How can an antibody satisfy a surface where an aspartate and arginines lie among histidines, alanines, a tyrosine and exposed backbone? This site on a DUF6455 domain-containing protein from Rhodobacterales presents opposite charges, hydrogen-bond partners and nonpolar patches all at once.

Target sequence: MTTPVPQREKMRRHTALFDDMAHRVGVDLQDSAISGALTMDEISHAVARCCGCDAPQHCAGLLRREVPMERPPNYCRNGDLLMRLKGDT

Starting antibody Fv: VH: QITLKESGPTLVKPTQTLTLTCTFSGFSPDDEDPIDSWIRQPPGKALEWLASILDEEEINYNPSLKSRLTVTKDTSKNQVVLTMTNMDPVDTATYYCARKKNDALAYWGQGTLVTVSS VL: DIQMTQSPSSLSTSVGDRVTITCRASQDIYFLLAWYQQKPGKAPKLLIYDAKKLQSGVASRFSGSGSGTDFTFTISSLQPEDVATYFCQQTLMLPGTFGQGTKLEIK

Every structure and binding verdict here comes from computation rather than experiment. The prefixes H: and L: mark the antibody's heavy and light chains, target residues have no prefix, and numbering is sequential along each chain. Each variant is compared with the parent sequence, the best design so far.

## Variant 1

Would L:Y30F make the binder better? Probably, yes, and it joins the parent sequence. Either ring at this CDR-L1 position rests against the helical residues His45 and Ala48. The hydroxyl seems dispensable, though the unchanged contacts do not explain the gain.

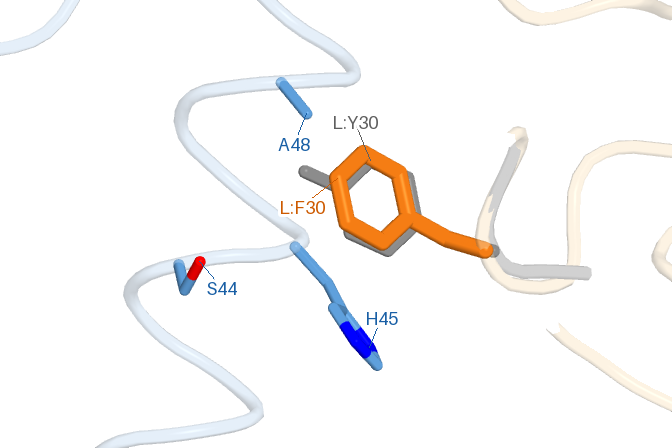
L:Y30F beside Ser44, His45 and Ala48, with the old side chain gray, the new one orange and target residues blue. Each close-up shows one of several predicted models, with close polar atoms joined by dashes; some don't hold up in repeat predictions, and the text doesn't count them.

## Variant 2

Does H:E58I do anything to binding at all? Yes, it is predicted to weaken it. In CDR-H2, glutamate hydrogen-bonds to Gln57 and to the backbone of Gln57 and His58. Isoleucine lies against the same stretch but cannot form those bonds, which probably accounts for the loss.

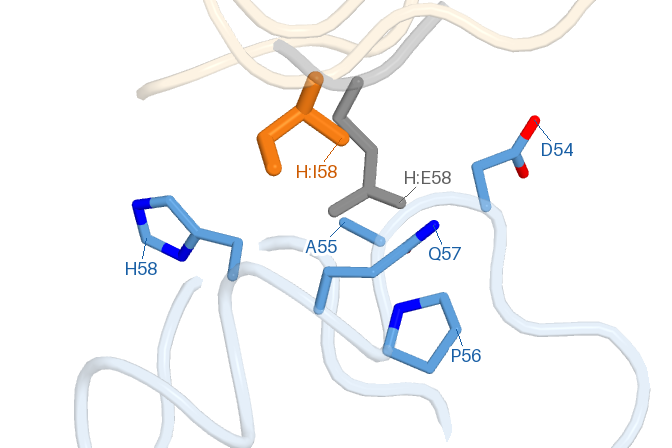
H:E58I beside the target stretch from Asp54 to His58.

## Variant 3

Does H:I35R bring stronger binding than the parent sequence offers? No, predicted binding weakens. This CDR-H1 isoleucine touches Asp54 and Tyr75. Arginine keeps the Tyr75 contact and forms a salt bridge with Asp54, but H:Ser52 loses its hydrogen bond to that aspartate. Accommodating a long, charged side chain may cost more than the bridge returns.

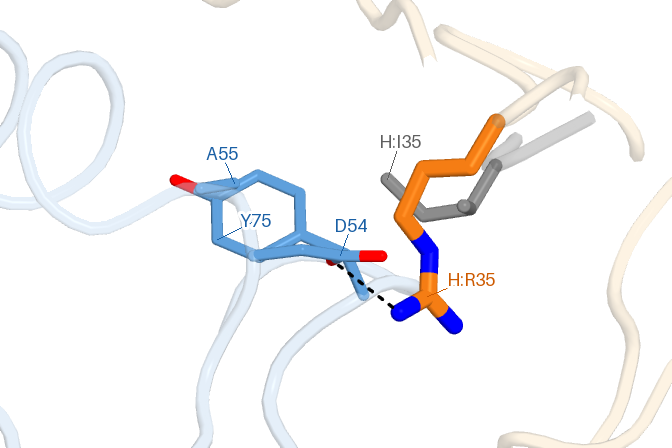
H:I35R with Asp54, Ala55 and Tyr75.

## Variant 4

H:N60W: keep or toss? Toss; computed binding is far worse. Tryptophan trades a CDR-H2 hydrogen bond to the Asp54 backbone for simple packing. Although new bonds to Asn74 appear, H:Ser52 lets go of Asp54, and H:Glu58 of Ala55 and the Gln57 backbone, suggesting that the bulky ring unsettles the loop.

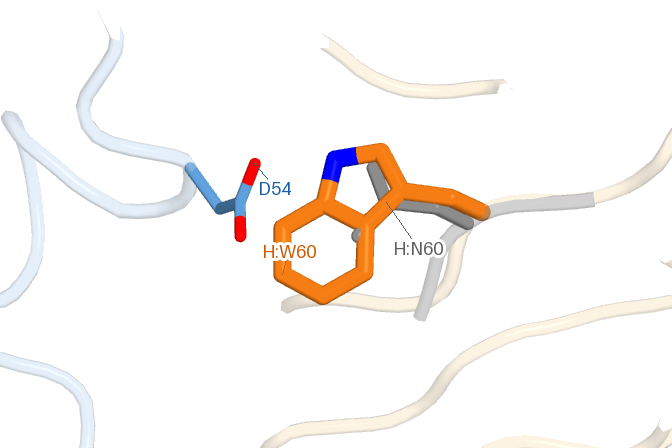
H:N60W near Asp54, with the old binder laid onto the new pose.

## Variant 5

Does the variant with L:F31Y and L:G96R gain or lose affinity? It gains predicted affinity, and both replacements carry forward. In CDR-L1, L:Tyr31 retains the His45 contact and adds a hydrogen bond to Arg49. In CDR-L3, where glycine has no stable contact, L:Arg96 bonds to the Gly52 backbone and forms a salt bridge with Asp54.

These gains apparently outweigh the loss of the H:Ser52 bond and the closeness of both L:Arg96 and H:Lys100 to the positive Arg77. Neither replacement can be credited alone.

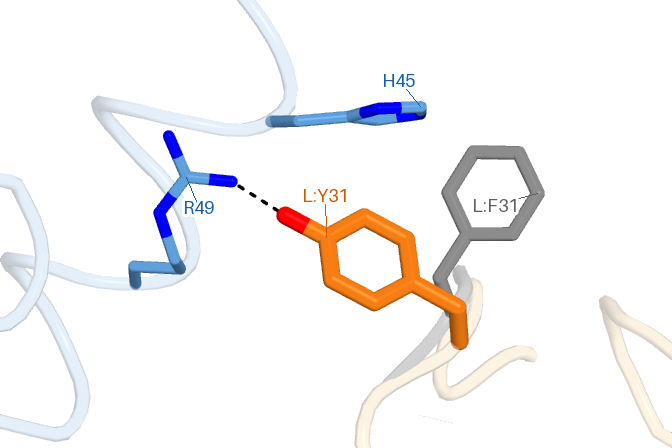
L:F31Y with His45 and Arg49.

## Variant 6

Would H:E58D be preferred over the parent sequence? Yes, it is expected to bind better, and it is retained. The shorter acid preserves the backbone bonds to Gln57 and His58. Meanwhile H:Ser52 regains Asp54 and H:Glu57 meets Gln57, though H:Glu32 loses its backbone bond to Asn74. Aspartate may let CDR-H2 sit more snugly.

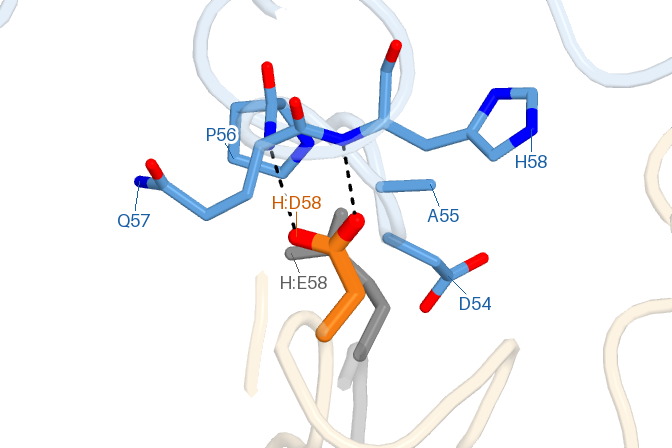
H:E58D beside the target stretch from Asp54 to His58.

## Variant 7

Would H:D30N with L:R96K improve the binder? Probably not; it looks worse. The backbone bond from H:Asp30 in CDR-H1 to Asn74 disappears. Lysine maintains the Asp54 salt bridge but lacks arginine's bond to Gly52. Either loss could be responsible.

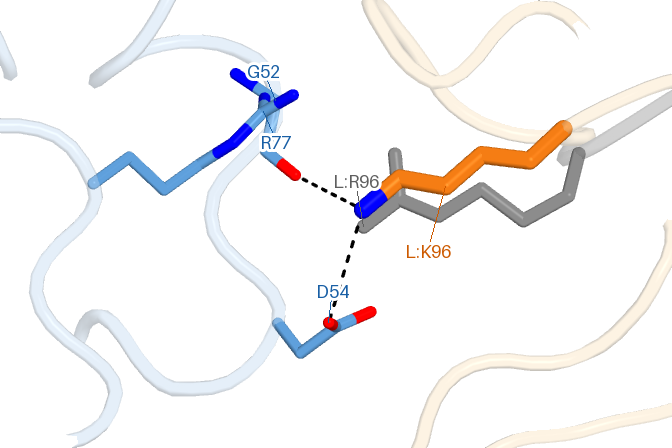
L:R96K with Gly52, Asp54 and Arg77.

## Variant 8

Does H:D33E affect binding at all? Not really; the prediction is neutral, so the parent sequence stays. This CDR-H1 aspartate leans on Tyr75, whereas glutamate only grazes His58. That particular Tyr75 contact seems to contribute little.

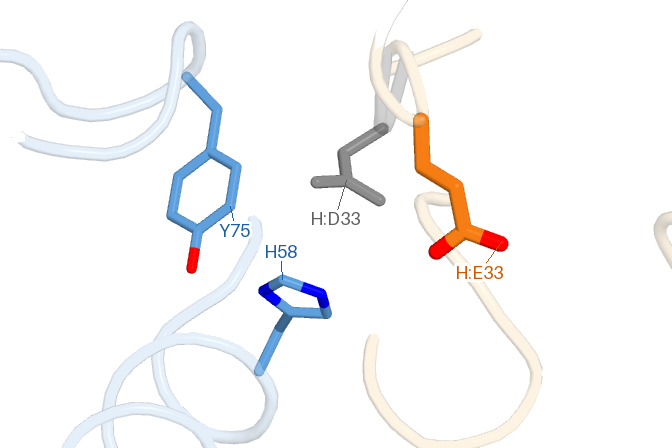
H:D33E with His58 and Tyr75.

## Variant 9

Do H:D33L and H:S52N together bring stronger binding? No, modelled binding weakens. Leucine adds contact with His58 and a backbone bond to Asn74, and asparagine in CDR-H2 still bonds to Asp54. However, H:Ile35 loses Tyr75, and H:Asp103 ends up near the similarly charged Asp54. Those shifts may explain the decline, but the replacements' effects cannot be separated.

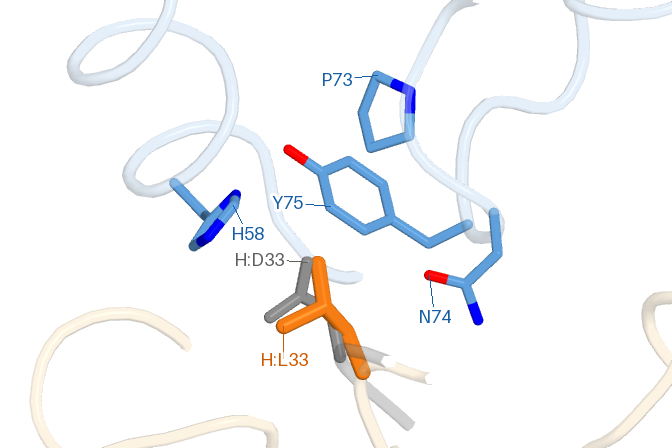
H:D33L with His58, Pro73, Asn74 and Tyr75.

## Variant 10

H:D58E with L:L94R: keep or toss? Toss; predicted binding worsens sharply. In CDR-L3, leucine only brushes Gly52, Cys53 and Asp54. Arginine bonds to the Cys53 backbone and pairs with Asp54, but approaches the positive Lys10. Glutamate keeps its bonds to the target backbone, while H:Ser52 loses Asp54, H:Leu54 loses Ala55 and H:Glu57 loses Gln57. Undoing the favorable H:E58D probably contributes, leaving arginine's share uncertain.

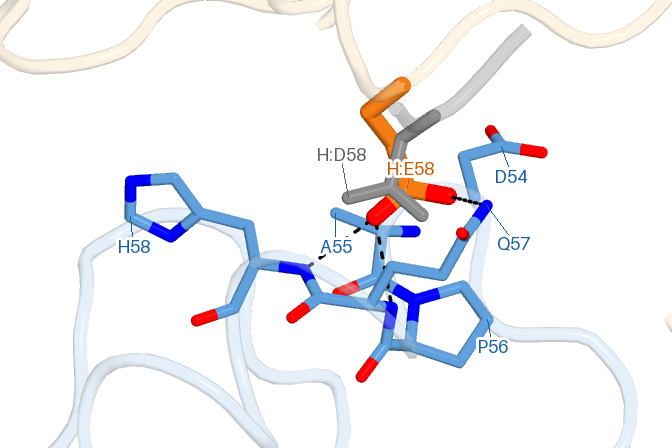
H:D58E beside the target stretch from Asp54 to His58.

## Variant 11

Does the L:L32D variant gain or lose affinity? Neither; computed affinity is about the same, and leucine stays. This CDR-L1 position gives up packing against Arg49 for a hydrogen bond to His45 and a salt bridge with Arg77. The cost of stripping water from aspartate may cancel those gains.

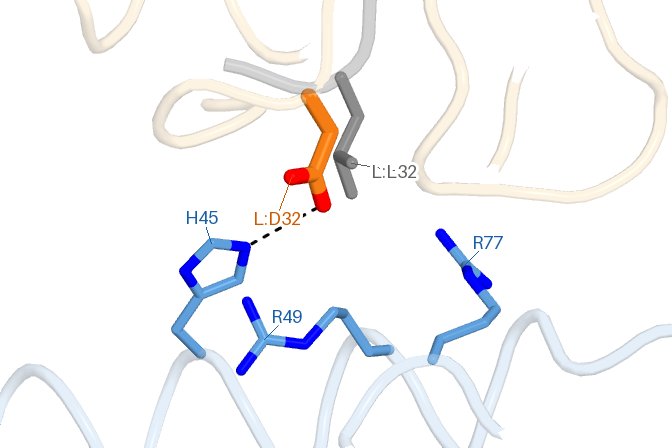
L:L32D with His45, Arg49 and Arg77.

## Variant 12

Would L:L94D be preferred for engaging the target? No, the parent sequence is predicted to bind better. Leucine's glancing contact gives way to a negative charge beside Asp54, and H:Asp103 also comes near that residue. Repulsion is the likely cause.

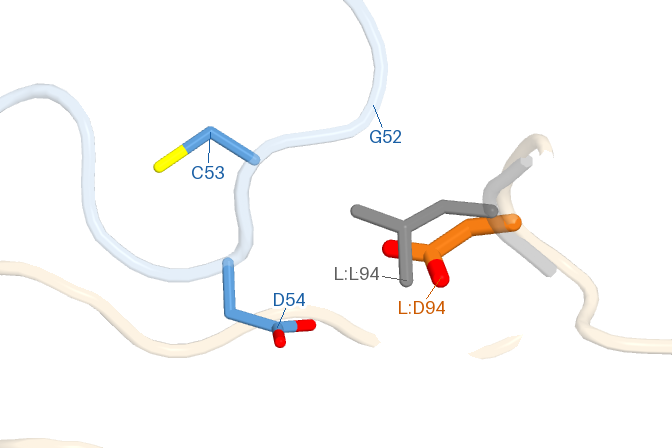
L:L94D with Gly52, Cys53 and Asp54.

## Variant 13

Would H:E57D with L:R96K make a better binder? Probably not; the pair looks worse. Either acid in CDR-H2 touches Gln57, but lysine loses both the Gly52 bond and the Asp54 salt bridge, and H:Ser52 releases Asp54. Both lysine-bearing variants fall behind, which suggests a preference for arginine, although neither isolates it.

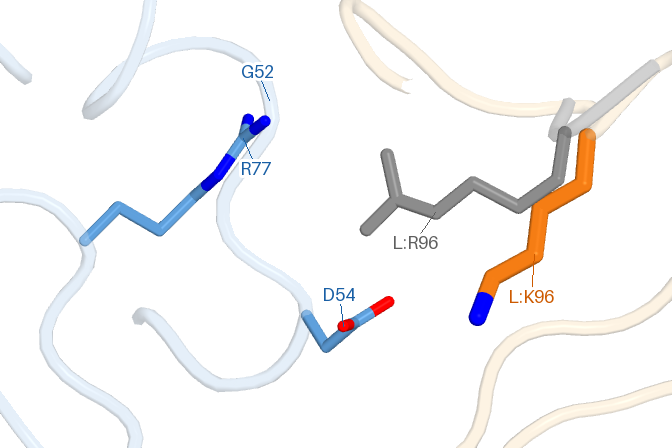
L:R96K beside Gly52, Asp54 and Arg77.

## Variant 14

Does H:L54E do anything to binding? Yes, it greatly weakens predicted binding. This CDR-H2 leucine nestles among Ala55, His58 and Tyr75. Glutamate loses Tyr75 and presumably pays heavily for placing a charge against a largely nonpolar patch.

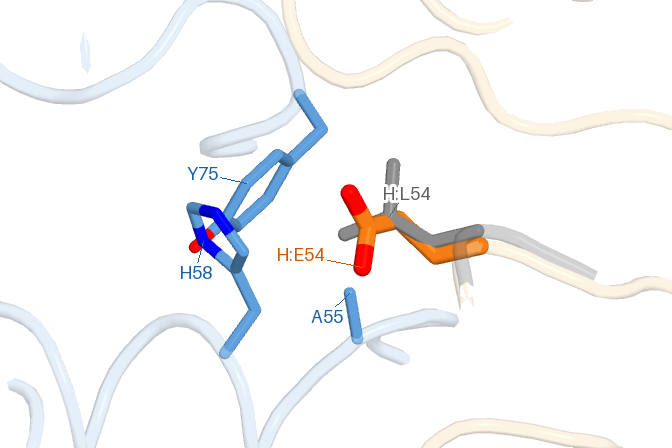
H:L54E with Ala55, His58 and Tyr75.

## Variant 15

Does H:D33N bring stronger binding? No; expected binding roughly matches the parent sequence, which is kept. Asparagine preserves the Tyr75 contact and adds a hydrogen bond to His58. As with glutamate, the position appears tolerant of modest polar changes.

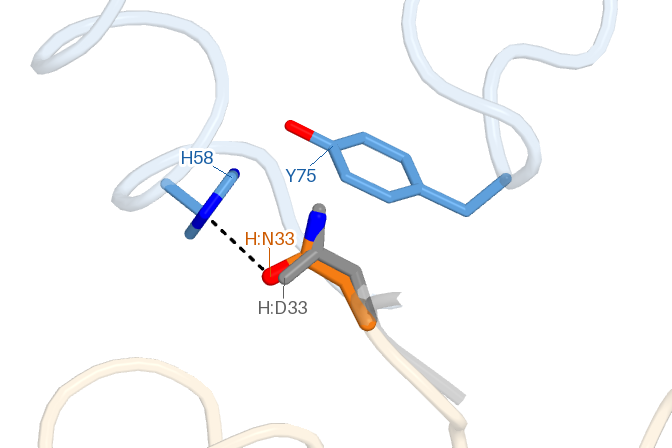
H:D33N with His58 and Tyr75.

## What does this target want from a binder?

The best design combines L:Y30F, L:F31Y, L:G96R and H:E58D. Its interface is modelled with confidence, and it is predicted to bind far better than the start.

Final sequence: VH: QITLKESGPTLVKPTQTLTLTCTFSGFSPDDEDPIDSWIRQPPGKALEWLASILDEEDINYNPSLKSRLTVTKDTSKNQVVLTMTNMDPVDTATYYCARKKNDALAYWGQGTLVTVSS VL: DIQMTQSPSSLSTSVGDRVTITCRASQDIFYLLAWYQQKPGKAPKLLIYDAKKLQSGVASRFSGSGSGTDFTFTISSLQPEDVATYFCQQTLMLPRTFGQGTKLEIK

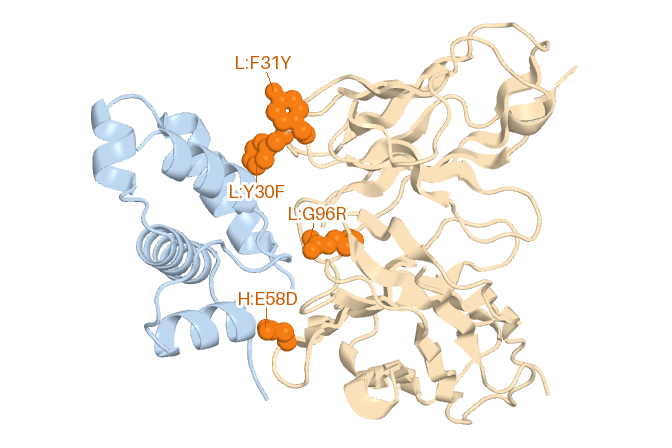
The final complex, with the target pale blue, the binder pale orange and side chains that differ from the start as orange spheres.

The predictions favor a polar network around Asp54, with salt bridges from H:Lys100 and L:Arg96 and hydrogen bonds from the small H:Ser52 and H:Asn60. Nearby, they favor a short acid, H:Asp58, against the backbone of Gln57 and His58, and the nonpolar H:Leu54 and H:Ile35 against Tyr75. L:Phe30 covers His45 and Ala48, while H:Asp103 and the backbones of L:Thr91 and L:Leu92 hold Arg77. L:Tyr31 has no steady contact in the final model, so its value is uncertain.

The predictions disfavor charge in place of H:Leu54 or H:Ile35, a bulky ring at H:60, a nonpolar side chain at H:58 and an acid at L:94. H:33 and L:32 are more forgiving. An added salt bridge or hydrogen bond is no guarantee of improvement, so weigh each against the packing and bonds it displaces.